Client: The target is a bacterial acyl carrier protein: MSVNLETVARQKLAAVLTSPVEIGLLDADANMRDAYGLTSLNKILFITSLCQEAGINLTGLTEGDLAHMNTLGDVIRILAPLVDAPAVNHLQGA

The starting nanobody, numbered sequentially along its chain, is: EVQLVESGGGVVQPGGSLRLSCAASGFTSGPLAMYWYRQAAGIERELIASIGRGGESDYVDSVKGRFTISRDNSENTMYLQMNSLRAEDTGLYYCAAIGFDPSRGLAEYWGQGTLVTVSS

The predicted pose of the binder on its target:
Amino acid sequence: MSVNLETVARQKLAAVLTSPVEIGLLDADANMRDAYGLTSLNKILFITSLCQEAGINLTGLTEGDLAHMNTLGDVIRILAPLVDAPAVNHLQGA
Amino acid sequence: EVQLVESGGGVVQPGGSLRLSCAASGFTSGPLAMYWYRQAAGIERELIASIGRGGESDYVDSVKGRFTISRDNSENTMYLQMNSLRAEDTGLYYCAAIGFDPSRGLAEYWGQGTLVTVSS
Repeated sequence: MSVNLETVARQKLAAVLTSPVEIGLLDADANMRDAYGLTSLNKILFITSLCQEAGINLTGLTEGDLAHMNTLGDVIRILAPLVDAPAVNHLQGA
Repeated sequence: EVQLVESGGGVVQPGGSLRLSCAASGFTSGPLAMYWYRQAAGIERELIASIGRGGESDYVDSVKGRFTISRDNSENTMYLQMNSLRAEDTGLYYCAAIGFDPSRGLAEYWGQGTLVTVSS
């Protein structure tokens, strides 16, 4: 599965913000709430839409993962290992 | 097991009001976010309102000022107060929720839908 996670993440973040922002100008090190007004609700919409587009199974995320996603860089760092996981495999072992 | 149960749909005249409910059960700490979607005949389902665990809410423009989403975290129940209803509000109204399932982690769930008909 080959997807540019940063590009998709920038697009999905921009899509949930109330003010237009060029995706290339989004500061990956800025706190998304402080810099862009990202609400807790819109953060959930951002992450779920990003995972859907990137083919990431939501069941791989924990509450701790969500709590540590404070910057766009955090989001990319936390999700990157999940993009390479066998997300389409049917391993249903106990 | 996670379940979402909608209620409150019915028939109402234009200008009237209805209150929809969605009771959620089975999430670890209650849903992180809950949503109302609607689907008119021949149209794709659309998100119309959303609410987070902290009560923060958002709406599409077509319902702003007329619909109010709310939630009671002690009952894990979400409501949609619909005022000044119009014929174009007719459709199936679905509850959806995202949260942590005790056995599966983060997941999205849907209710069965409740029908709202606005007609004279």

Where does it sit?

Consultant: On a mostly helical site spanning target S40 to T48 and L58 to L66. All structures and binding outcomes here are computed predictions, with no experiments behind them.

Client: Binder A33 rests against target I44, and binder F100 against target T62, E63 and L66. Is predicted binding worse or better with A33M+F100Y?

Consultant: Worse. No reliable pose emerges, so contacts cannot explain it and neither change can be singled out. The start remains the parent sequence, which only an improvement replaces.

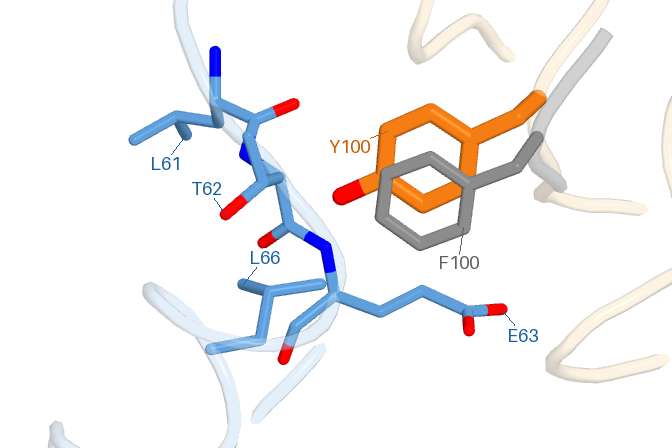
F100Y with target L61, T62, E63 and L66, the old side chain in gray, the new in orange and target residues in blue. Only one of the repeated predictions is pictured each time, with dashes for its possible hydrogen bonds; the text counts only contacts that most of the models share.

Client: Binder S50 packs against target L41, while binder E108 has no steady partner. Does the S50G+E108Q variant still hold on as well?

Consultant: Yes, and even better in the prediction, so both changes are kept. G50 only grazes target L41, while Q108 meets target T48 and hydrogen-bonds to target Q52. Binder Y35 takes over from E56 in bonding to the target L41 backbone, and binder R53 gains a salt bridge with target E63. Either the extra room or the lost charge could help.

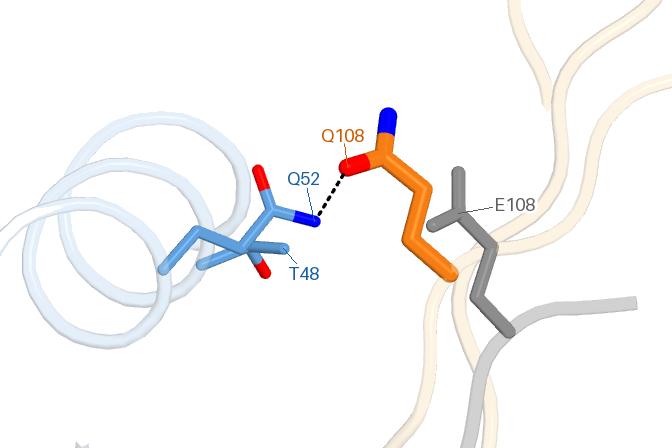
E108Q with target T48 and Q52.

Client: Binder R104 brushes target L58 and T59. How does predicted affinity respond to R104Q?

Consultant: It holds steady, and R104 stays. Glutamine makes the same faint contacts, suggesting the charge matters little.

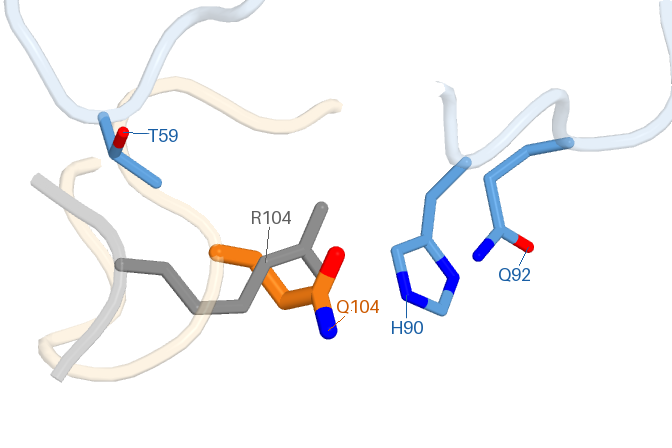
R104Q with target T59, H90 and Q92.

Client: Binder G105 just reaches target T59. Would you expect G105R to destabilise the complex?

Consultant: No, the complex is likely stabilised, and R105 joins the parent sequence. It lies against target T59, probably covering surface that glycine cannot. Binder A33 also regains packing with target I44, and binder Y35 gains it with target L41.

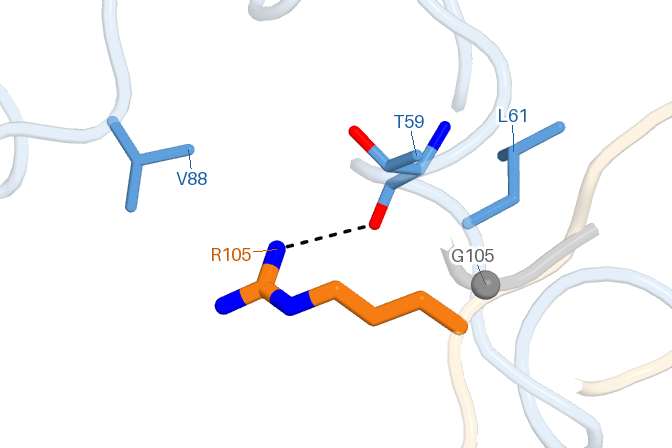
G105R with target T59, L61 and V88.

Client: Binder S57 skims target L41. Is S57A expected to enhance or reduce affinity?

Consultant: Neither is expected, so serine stays. Alanine is equally peripheral, and the hydroxyl seems dispensable.

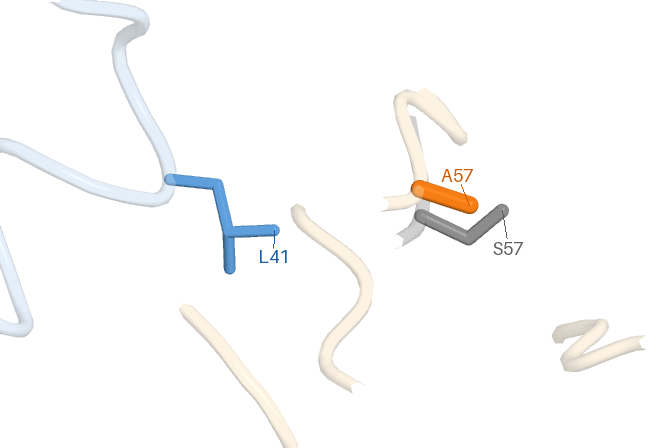
S57A with target L41.

Client: Binder Y35 packs against target L41 and L45 and hydrogen-bonds to their backbones. Binder L106 lies on target L58 and L61. Is binding worse or better with Y35M+L106S?

Consultant: Predicted to be worse. M35 keeps only the packing with target L45, while S106 hydrogen-bonds to the backbone of target L58 and L61. Those bonds apparently cannot repay the losses, though this step does not separate the changes.

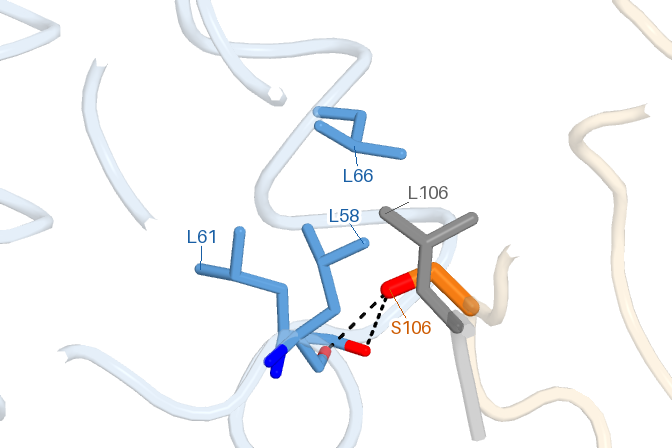
L106S with target L58, L61 and L66.

Client: Back to binder S57, at the edge of target L41. Does the S57T variant hold on as well as before?

Consultant: Yes, just as well, as modelled. Threonine's added methyl brings no closer contact, and the change is not kept.

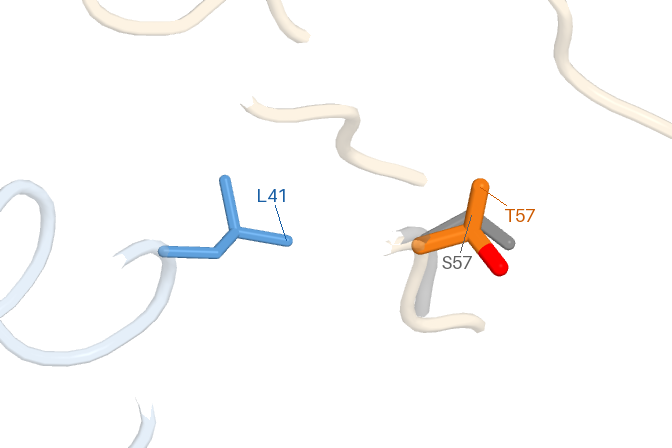
S57T with target L41.

Client: Binder Y35 engages target L41 and L45, and binder A107 grazes target L58. Describe predicted affinity after Y35R+A107L.

Consultant: It falls sharply. L107 meets target T59, but R35 retains only packing with target L45. Losing tyrosine's ring and hydrogen bonds is a plausible cause, although A107L may contribute.

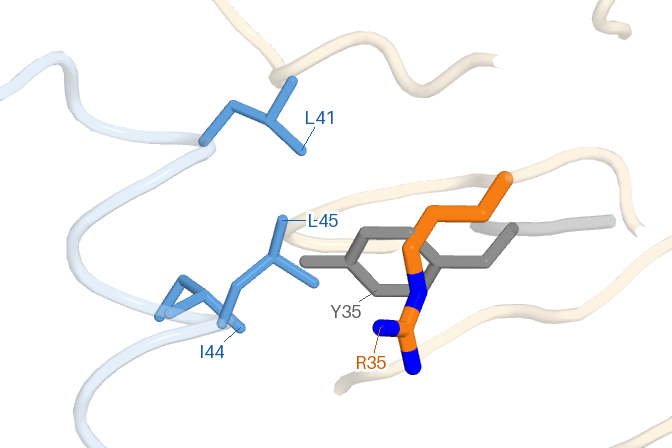
Y35R with target L41, I44 and L45.

Client: Binder G50 lightly touches target L41, and binder L106 rests on target L58 and L61. Would you expect G50K+L106I to destabilise the complex?

Consultant: Yes, it is likely destabilised, and severely. Lysine might crowd the interface, or isoleucine's branching might fit poorly, but there is no dependable pose to judge from.

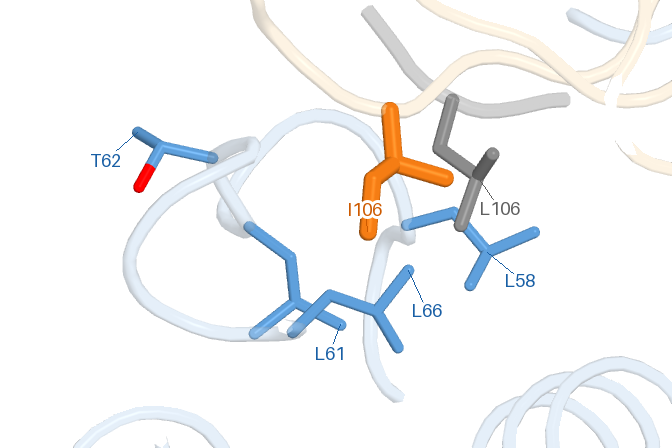
L106I with target L58, L61, T62 and L66.

Client: Binder F100 contacts target T62, E63 and L66. Is F100Y alone expected to be affinity-enhancing or affinity-reducing?

Consultant: Expected to be reducing. Y100 packs only against target E63, and binder E56 loses a regained hydrogen bond to the target L41 backbone. The added hydroxyl may be awkward to accommodate.

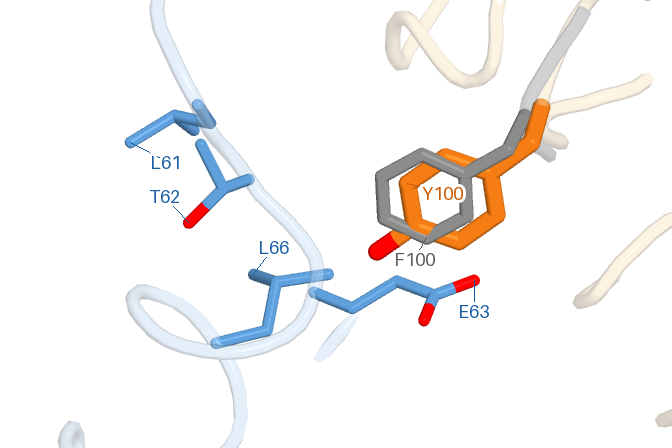
F100Y with target L61, T62, E63 and L66.

Client: With binder F100 still against target T62, E63 and L66, is binding worse or better with F100L?

Consultant: Better, by prediction, and L100 is carried forward. Like tyrosine, it packs only against target E63, so that cannot explain the difference. However, binder L106 gains a backbone-to-backbone hydrogen bond with target L61, so perhaps the smaller side chain lets the CDR3 loop settle closer.

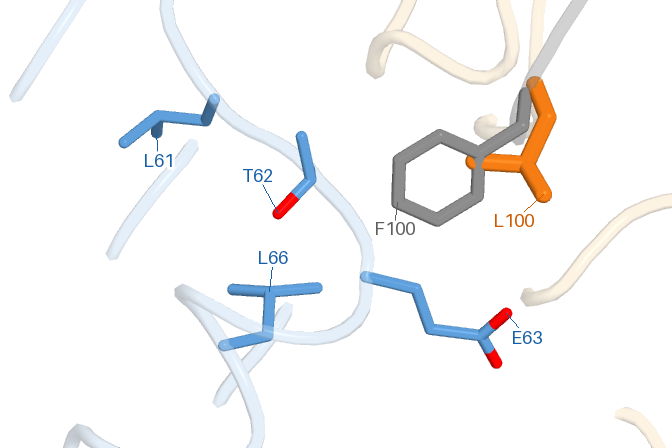
F100L with target L61, T62, E63 and L66.

Client: In this parent sequence, binder S57 still hardly reaches target L41. Does the S57T variant hold on as well here?

Consultant: Yes, the predicted hold is about the same. Threonine again seems too marginal a contact to matter, and serine stays.

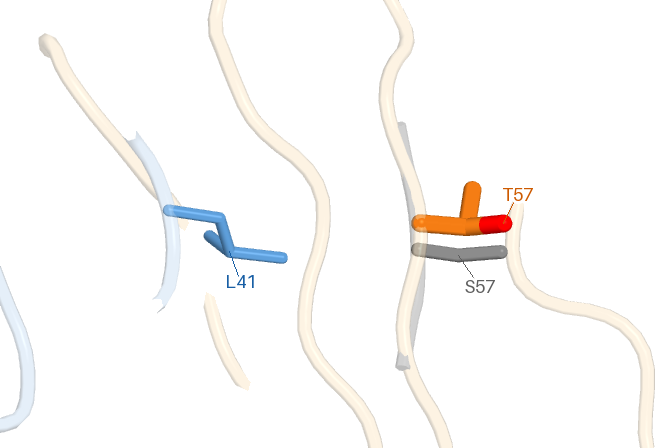
S57T beside target L41.

Client: Binder L106 now nestles against target L58, L61 and L66, with backbone-to-backbone hydrogen bonds to target T59 and L61. What happens to predicted affinity with L106F?

Consultant: It drops steeply. F106 still meets target L58 and L66 but loses target L61 and the backbone bonds. Binder L47 and D58 also lose their contacts with target L45 and N42, respectively. The bulkier ring probably pushes the loop out of place.

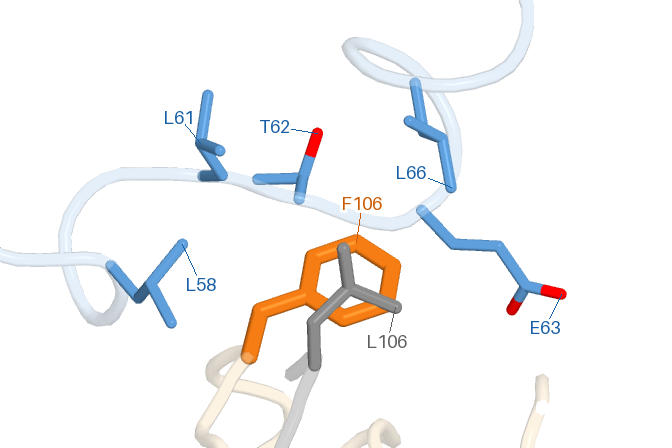
L106F with target L58, L61, T62, E63 and L66.

Client: Binder I98 sits on target I44 and T48. Would you expect I98L to destabilise the complex?

Consultant: Yes, it is likely destabilised. Leucine keeps the same partners, but binder Y35 loses its hydrogen bonds to the target backbone. Moving a side-chain branch may shift how the whole nanobody seats.

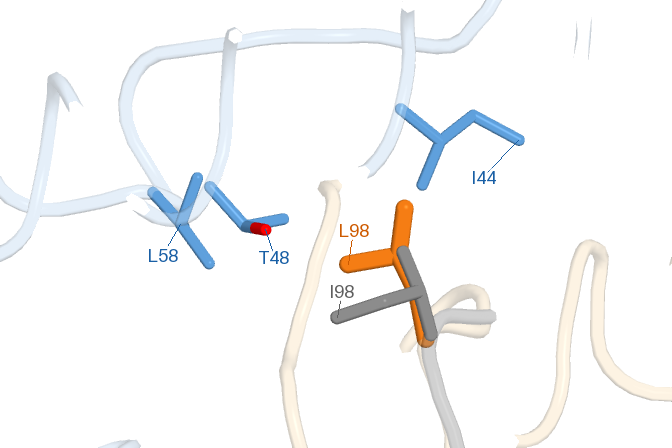
I98L with target I44, T48 and L58.

Client: Binder D58 hydrogen-bonds to target N42. Should D58L enhance or reduce affinity?

Consultant: It is expected to do neither, so aspartate stays. The new leucine leans on target L41, whose backbone bonds to binder E56 again, perhaps offsetting the lost hydrogen bond.

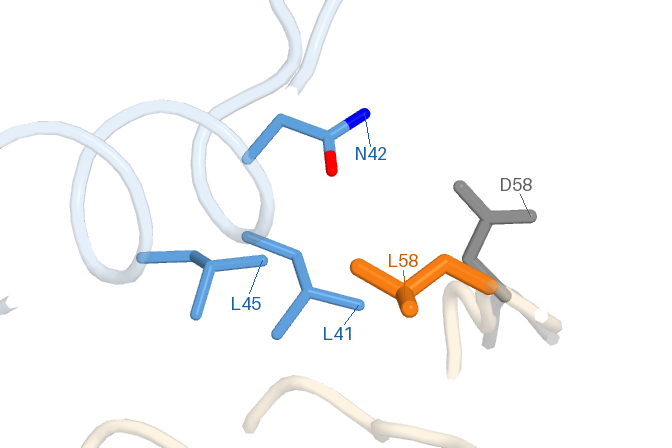
Binder D58L with target L41, N42 and L45.

Client: Binder Q108 by now only brushes target L58. Is binding worse or better with Q108W?

Consultant: Worse, as modelled. Tryptophan reaches target I44, L45 and T48, but binder A33 and L47 lose their packing, and binder Y35 its bond to the target L45 backbone. The large ring seems to gain contact at its neighbours' expense.

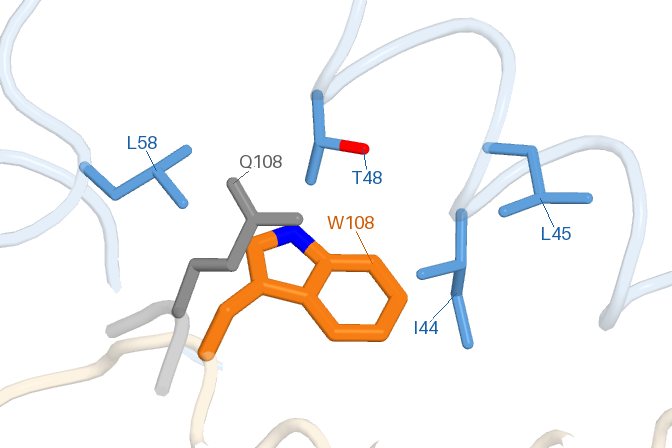
Q108W with target I44, L45, T48 and L58.

Client: Binder L32 skims target I44, E63 and L66, while binder L106 has its backbone bonds and its packing with target L58, L61 and L66. Describe predicted affinity after L32I+L106Y.

Consultant: It falls a long way. I32 packs against target I44, but Y106 only grazes target L58, T59 and L61. The resemblance to L106F suggests the ring is at fault, though L32I is not tested alone.

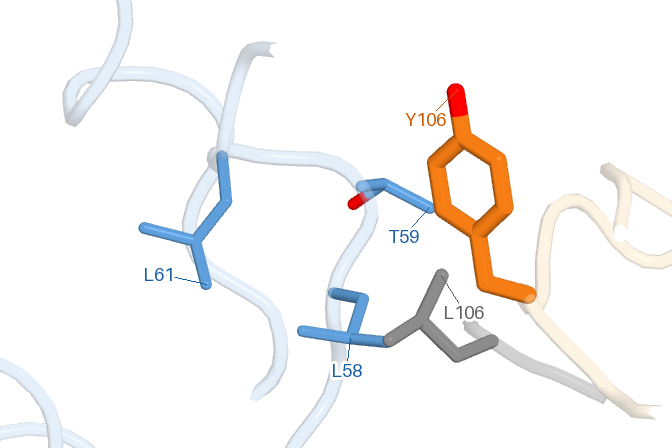
L106Y with target L58, T59 and L61, the old binder overlaid on the new pose.

Client: Starting from those same binder L106 contacts, would you expect L106D to destabilise the complex?

Consultant: Yes, destabilisation is likely. Aspartate keeps just a faint touch on target T59, although binder L100 now reaches target L58 and L66. A short, charged side chain probably suits this leucine patch poorly.

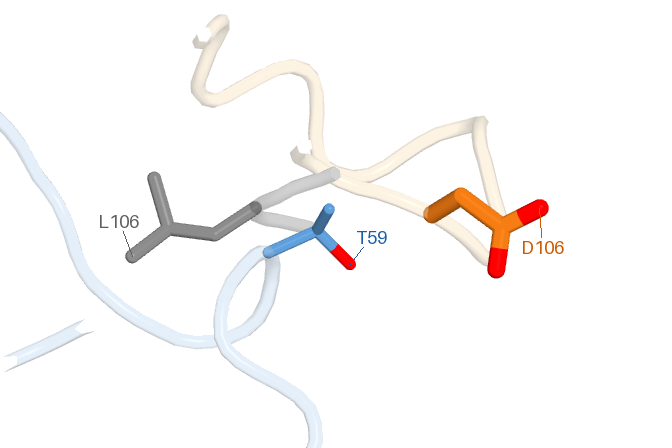
L106D with target T59, the old binder overlaid on the new pose.

Client: Which design ranks highest overall?

Consultant: The one carrying S50G+F100L+G105R+E108Q, predicted to bind far better than the start, with moderate confidence in its interface: EVQLVESGGGVVQPGGSLRLSCAASGFTSGPLAMYWYRQAAGIERELIAGIGRGGESDYVDSVKGRFTISRDNSENTMYLQMNSLRAEDTGLYYCAAIGLDPSRRLAQYWGQGTLVTVSS

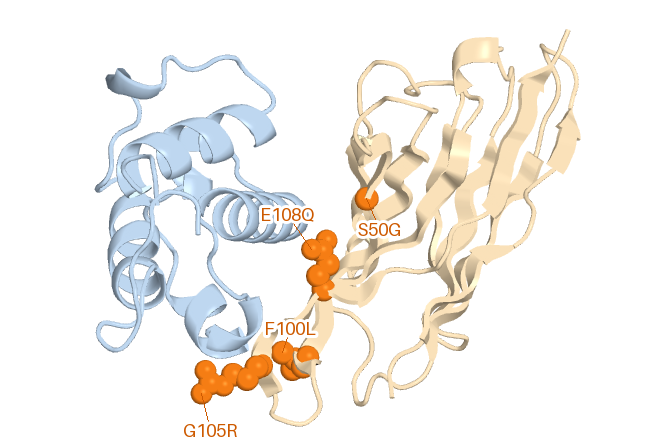
The final complex, with the target pale blue, the binder pale orange and side chains that differ from the start as orange spheres.

Client: What does this target want from a binder?

Consultant: The predictions favor closely fitting hydrophobic side chains supported by hydrogen bonds to the target backbone. Binder Y35 supplies both at target L41 and L45. Binder L106 fits target L58, L61 and L66 while its backbone pairs with the target's. Isoleucine is preferred to leucine at binder 98, against target I44 and T48, and leucine to either aromatic tried at 100.

Around that core, binder R105 covers target T59 and T62, and binder R53 pairs with target E63. Binder G50 and Q108 are supported only as a pair, while 57, 58 and 104 tolerate the changes tried. The predictions argue against rings or aspartate at binder 106 and tryptophan at 108. On evidence from paired changes only, they also discourage replacing Y35 or putting long side chains at 33 and 50.